# Designing a minibinder against a DUF4920 protein

A tryptophan sits in a loop at the binding site of our target, a DUF4920 domain-containing protein from Bacteriovoracales. It shares the site with other aromatic rings and with many lysines and arginines.

Target sequence: MKNEVTKKPFYGKEIKKTKAIALDKIIKNHSAYNNKDVVMEANVEKVCAKKGCWMTLQGSDKTFRVKFHDYSYFVPMSLIGKKVWVEGKVIRKTLSIKDTKHYLEDAGASKKEIAAVTKPSFEYRIVAKGVKVVN

Starting binder, a helical protein of 92 residues: MTLEEFIKEIDNADRDTLDLFSALLEGKMNKLKKAGLLKFDKEAKKYYNALDKVFDGKLSDKRIKKINKKVAKFLKKKGLFDKFIELYKKNQ

Computed backbone of the complex, before any changes:
């Protein structure tokens, strides 16, 4: 029966852990989790429409990006809106002032907006070994 | 598929397709490195890092097209483009 699910789908390596950390807790405490392997829980916000080569997770005030380990697996668009566990390494990327200004220039930002960039910012990602649907 | 045909695919690609190309190029570079077929010297590291920046989601389509073309040309120069295309076709 196509519509019956006897096992929750997973992608990549099967997650054997029984506990997960909420995404917003990881964002709030990002320095403690940087370069740490975690199992995080979040709702899927977006999936790449072409072949699911990336996805984003819904944070309270930030999008959290999921990069798949070595791109050895992808995820389906049917994950959008579902609650998932993602197991992998949390990475905090520093965006330099120079890089941020360059991105704004490419996007056509005003000179005033570009000049307002006075300190580096951080972007967060997880390099995921596996993804499991939990809802 | 030739390099010229792949470059044409890049030029005509929408954003999600450009992102897929970047992901496949990056993943294949890693696989070639692990197989001992591609040494990550200064040039290879530069292109690998450029592909990683595509994932940040802040680059323009024009910039991503440029990166993907440069990486494809780099793989061709190294004699590794045909191996990349074999894997690309399997993922279509």
């Amino acid at each position: 029966m196509k519509n019956e699910v006897t096992k929750k789908p997973f992608y990549g390596k099967e997650i054997k852990k029984t506990k997960a950390i909420a995404l917003d807790k990881i964002i709030k405490n990002h320095s403690a989790y940087n370069n740490k392997d975690v199992v995080m829980e979040a709702n899927v916000e977006k999936v790449c429409a072409k072949k699911g080569c990336w996805m984003t997770l819904q944070g309270s005030d930030k999008t959290f990006r999921v990069k798949f380990h070595d791109y050895s697996y992808f995820v389906p668009m049917s994950l959008i809106g579902k609650k998932v566990w993602v197991e992998g390494k949390v990475i905090r990327k520093t965006l330099s002032i120079k890089d941020t200004k360059h991105y704004l220039e490419d996007a056509g930002a005003s000179k005033k907006e570009i000049a307002a960039v006075t300190k580096p910012s951080f972007e967060y990602r997880i390099v995921a070994k596996g993804v499991k649907v939990v809802n | 598929m030739t390099l010229e045909e792949f470059i044409k695919e890049i030029d005509n690609a929408d954003r999600d397709t450009l992102d897929l190309f970047s992901a496949l190029l990056e993943g294949k570079m890693n696989k070639l490195k692990k197989a001992g077929l591609l040494k990550f010297d200064k040039e290879a590291k530069k292109y690998y890092n450029a592909l990683d920046k595509v994932f940040d989601g802040k680059l323009s389509d024009k910039r991503i097209k440029k990166i993907n073309k440069k990486v494809a040309k780099f793989l061709k120069k190294k004699g590794l483009f045909d191996k990349f295309i074999e894997l690309y076709k399997k993922n279509q």

All structures here are computed models, and the binding outcomes are predictions drawn from them, not measurements. Each design modifies the baseline, meaning the best binder so far, and substitutions always refer to the binder.

## D19N + A23Q + E26D

What follows from changing these side chains on the binder's second helix?

Result: Predicted affinity decreases sharply. In the baseline, binder D19 hydrogen-bonds to target W54, while binder A23 and E26 touch target Y71, the glutamate also pairing with target K67. The variant cannot be placed reliably, so no single lost contact can be blamed.

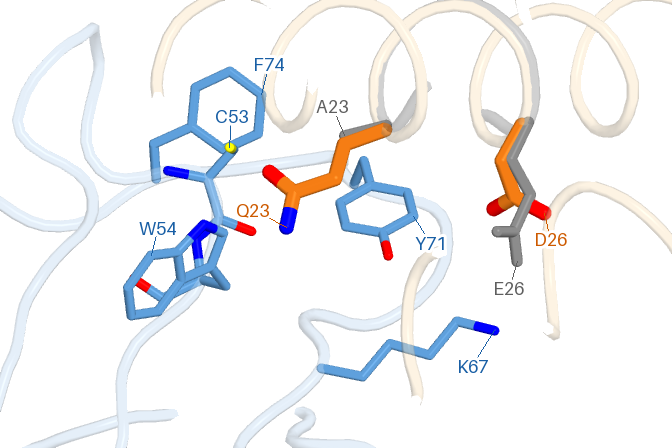
A23Q + E26D overlaid on the earlier pose, with old side chains gray, new ones orange, and target residues including W54, K67 and Y71 blue. Only one of the repeated predictions is pictured each time, with dashes for its possible hydrogen bonds; the description keeps to bonds found in a majority of the models.

## E26Q + F55Y

How does the binder fare with one acid neutralized and a hydroxyl added to a ring?

Result: It comes out far behind in the prediction. Glutamine cannot keep the salt bridge to target K67, and tyrosine alters a ring that rests against target W54, R65, V66, K67 and R125. With no dependable model of the complex, either could be responsible.

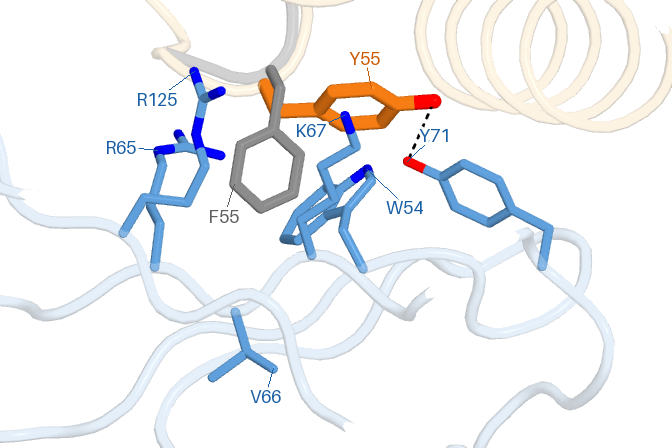
F55Y beside target W54, R65, K67 and R125.

## F55R

Can arginine stand in for this third-helix phenylalanine?

Result: The substitution is expected to reduce affinity greatly. No trustworthy pose emerges, but arginine probably forfeits the ring's packing against target W54 while bringing positive charge close to target R65, K67 and R125.

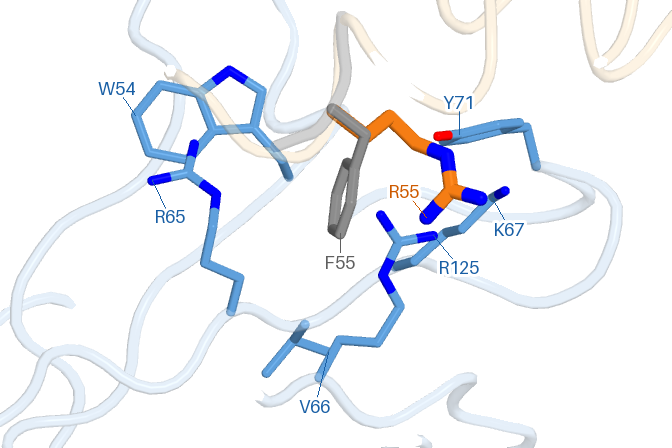
F55R overlaid on the earlier pose, among target W54, R65, K67 and R125.

## L20F + D56L

What happens when a leucine becomes aromatic and an aspartate becomes hydrophobic?

Result: Predicted affinity increases, and this design becomes the baseline. Binder F20 lies against target K50, K51 and F74, where lysine carbon chains and a neighboring ring plausibly suit its flat face. Binder L56 trades salt bridges with target K93 and R125 for contact with target L95, Y103 and E123. This comparison alone cannot divide the credit.

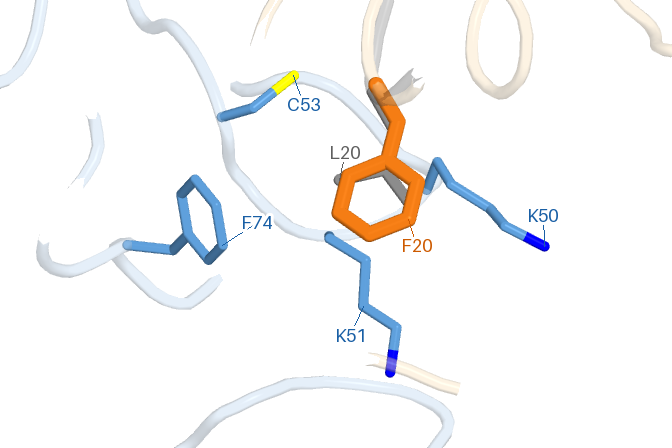
L20F with target K50, K51, C53 and F74.

## F55W + L56V + L59I

Does shape matter when all three side chains stay hydrophobic?

Result: The design falls behind in the prediction. Binder W55 gains a hydrogen bond to target Y71 but loses contact with target V66 and R125, along with the backbone hydrogen bond to target R65. Binder V56 no longer reaches target E123, while binder I59 still touches target Y103. A poorer overall fit seems likely.

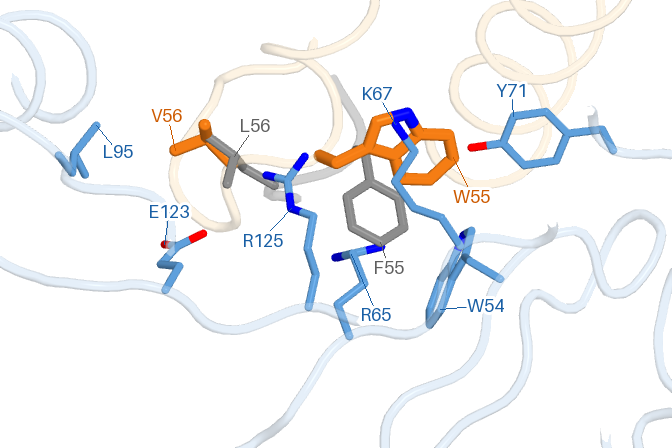
F55W + L56V near target W54, R65, Y71 and L95.

## L24F + G27A + K31R

What does extra bulk along the second helix do?

Result: It is expected to reduce affinity. Binder F24 loses the leucine's contact with target F74. Binder A27 meets target Y71, but binder E26 stops touching that ring, and binder R31 finds no lasting partner. The added size apparently buys little packing.

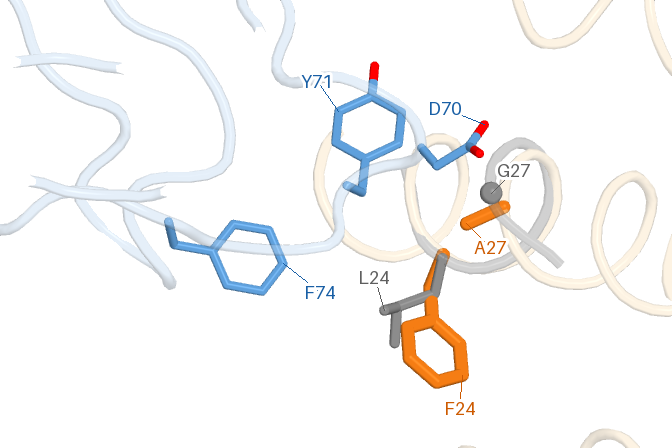
G27A + L24F with target D70, Y71 and F74.

## A23L

How does leucine compare with alanine here?

Result: Predicted affinity decreases. The side chain now touches target C53, W54 and K67 instead of Y71, and binder D19 exchanges its hydrogen bond to target W54 for a salt bridge with target R65. Leucine may put its bulk where it disturbs neighboring contacts.

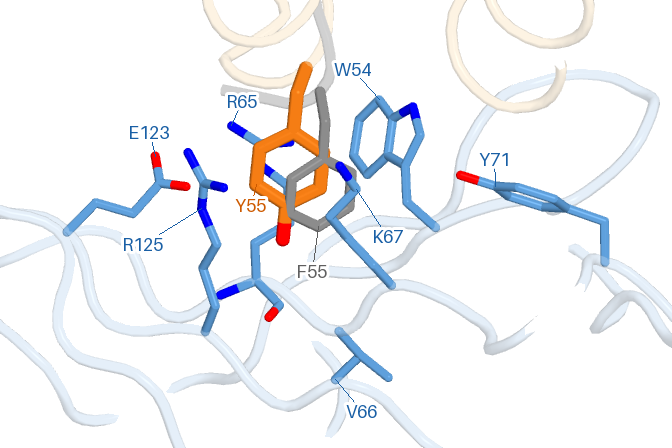
A23L among target C53, W54, K67 and Y71.

## D16W + F55Y + S60R

What if three separate contact points receive larger side chains?

Result: The prediction puts this design far behind. In the baseline, binder D16 hydrogen-bonds to the backbone of target A49, and binder S60 to target D106. Both bonds could suffer, and tyrosine again replaces binder F55, but the modelled placement is too uncertain to reveal a cause.

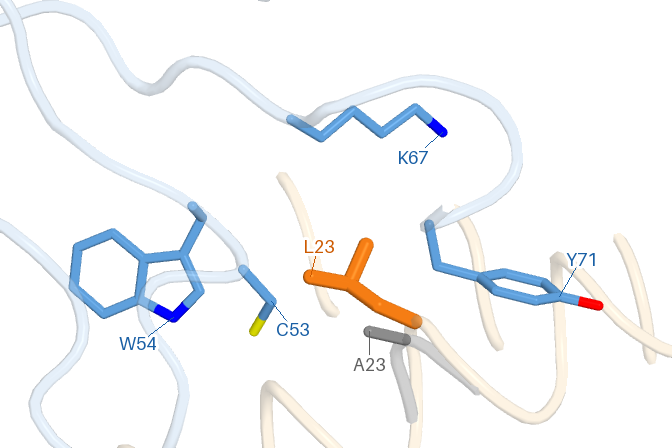
F55Y with target W54, R65, K67, E123 and R125.

## G27Y + K34N + K58W

What comes of adding two aromatic residues while removing two lysines?

Result: Predicted affinity decreases steeply. Binder Y27 gains contact with target D70 and Y71, but target D70 loses both its salt bridge with binder K34 and its hydrogen bond with binder N30. Binder W58 keeps target Y103 but loses target L95. The new packing probably cannot repay these losses.

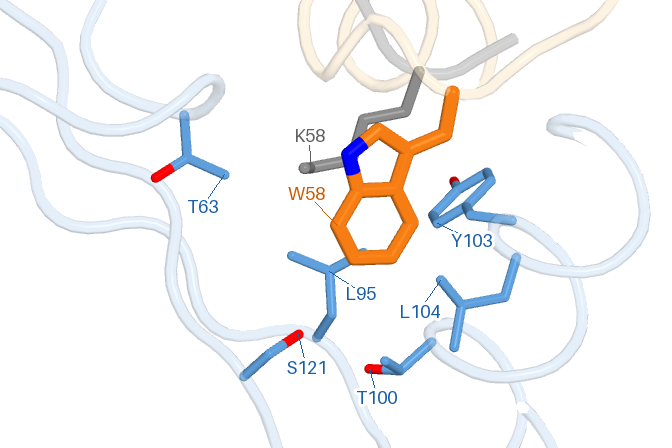
K58W near target L95, T100, Y103 and L104.

## L56D

What happens if this position returns to aspartate?

Result: The design comes out ahead in the prediction and becomes the baseline. Binder D56 gives up leucine's packing and recovers salt bridges with target K93 and R125, while binder K58 pairs again with target E123. Complementary charge appears to suit this patch. Only L20F now differs from the start, so it accounts for the earlier gain.

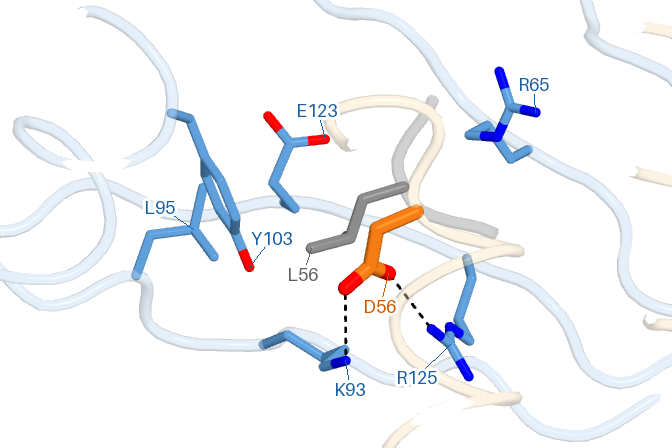
L56D with target K93, L95, E123 and R125.

## D19E + F20G + K58Q

How do a longer acid, a glycine and a neutral amide work together?

Result: They are expected to reduce affinity substantially. Glycine removes the ring that lay against target K50, K51 and F74. Binder E19 leaves target W54 for target R65, and binder Q58 cannot form a salt bridge with target E123. Binder D16 also loses its hydrogen bond to target A49, so several losses may contribute.

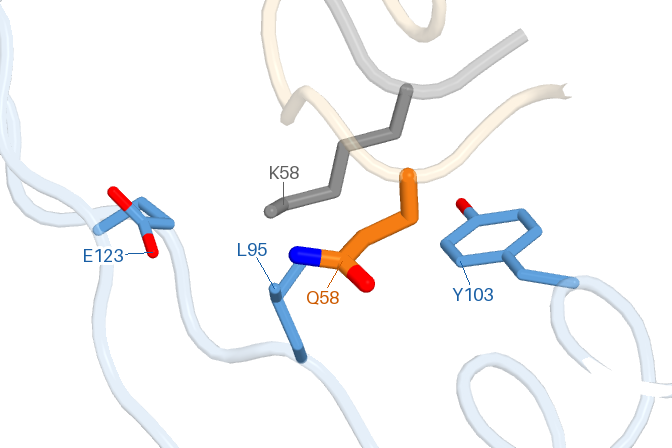
K58Q beside target L95, Y103 and E123.

## A23Y + E26A + K53E

What is the effect of adding a tyrosine, trimming a glutamate and reversing a charge?

Result: Predicted affinity increases, and all three substitutions join the baseline. Where alanine touched only target Y71, binder Y23 reaches target C53, F68, Y71, Y73 and F74 and hydrogen-bonds to the Y73 backbone. Binder A26 still touches target Y71 but gives up the salt bridge to target K67. Binder E53 hydrogen-bonds to target Y103, which the lysine only grazed. Filling the aromatic pocket is a plausible explanation, though no substitution is tested alone.

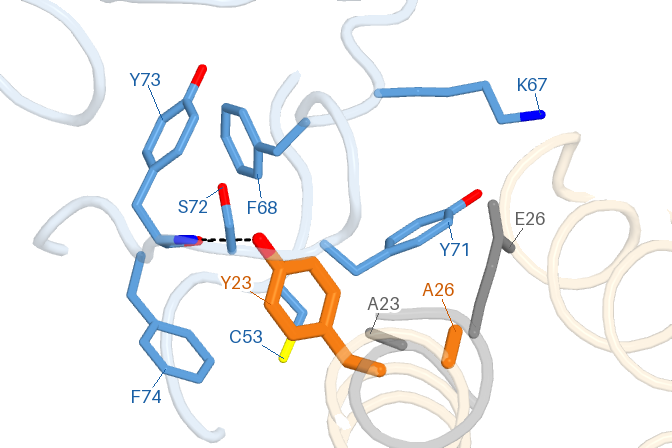
A23Y + E26A with target K67, F68, Y71, Y73 and F74.

## L24A + D56Y + K58S

What if a leucine shrinks and two charged residues become neutral?

Result: This design lands far behind in the prediction. Binder Y56 rests against target I91, K93 and R125 but lacks aspartate's salt bridges, and binder S58 offers target E123 a hydrogen bond in place of an ion pair. Binder L24 made little contact, so the lost charge pairing is the likelier cause.

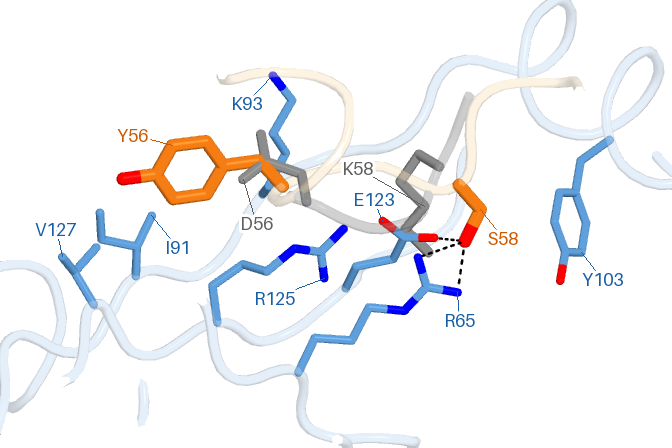
D56Y + K58S near target K93, E123 and R125, with the old binder overlaid on the new pose.

## I7E + S22A

Do these substitutions in the first and second helices matter?

Result: Predicted affinity is essentially unchanged, and the baseline stays. Neither position holds a steady contact with the target before or after.

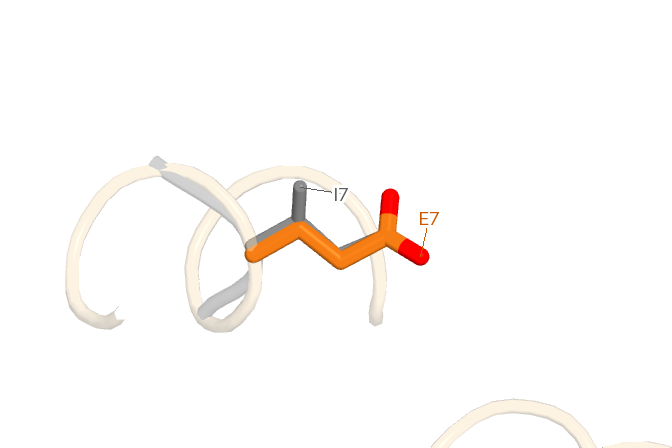
I7E, with no target residue near enough to draw.

## Y23N + I64T

How do smaller polar residues serve at these positions?

Result: A large decrease in affinity is predicted. Binder N23 retains only target C53, losing the aromatic contacts and the backbone hydrogen bond, and the binder shifts. This points to the missing tyrosine, although I64T, which makes no lasting target contact, could affect the binder's fold.

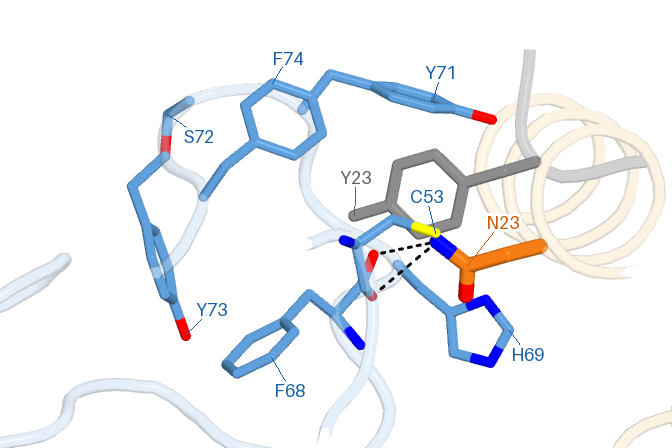
Y23N with target C53, F68, Y71, Y73 and F74.

## Y23N + G27A + N68L

Does the same asparagine fare differently in other company?

Result: This combination also comes out far behind in the prediction, with no reliable pose. In the baseline, binder G27 only brushes target D70 and Y71, and binder N68 has no steady target partner. Removing binder Y23 is again the leading suspect.

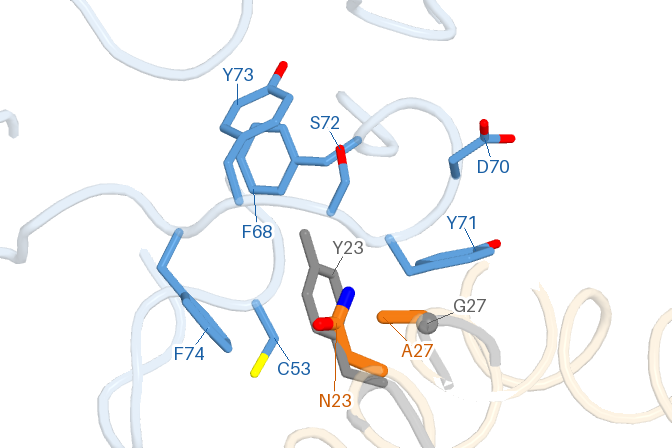
Y23N + G27A overlaid on the earlier pose, near target F68, D70, Y71 and F74.

## What this target wants from a binder

The best design carries L20F + A23Y + E26A + K53E and comes out far ahead of the start in the prediction, with a confidently modelled interface.

Final sequence: MTLEEFIKEIDNADRDTLDFFSYLLAGKMNKLKKAGLLKFDKEAKKYYNALDEVFDGKLSDKRIKKINKKVAKFLKKKGLFDKFIELYKKNQ

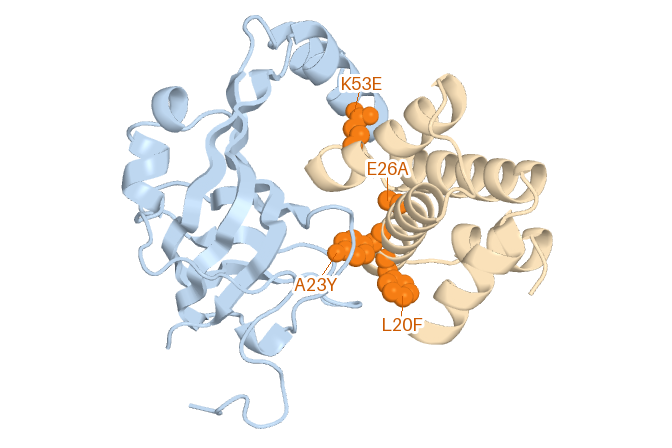
The final complex, with the target pale blue, the binder pale orange, and side chains that differ from the start as orange spheres.

The predictions favor three aromatic anchors on the binder: F20 against target K50, K51 and F74; Y23 among target F68, Y71, Y73 and F74; and F55 against target W54 and K67. They also favor complementary charges, with binder D56 facing target K67, K93 and R125, and binder K58 facing target E123.

Supporting polar contacts appear worth keeping, although they change only in combinations: binder D16 with the target loop around A49, binder D19 with target W54, binder K34 with target D70, and binder E53 with target Y103.

The predictions disfavor arginine at binder position 55 and leucine at 23 or 56. Designs that strip the rings from positions 20 or 23, or put tyrosine or tryptophan at 55, also fall behind. Added bulk is expected to enhance affinity only where it fits the target surface and preserves the polar contacts around it.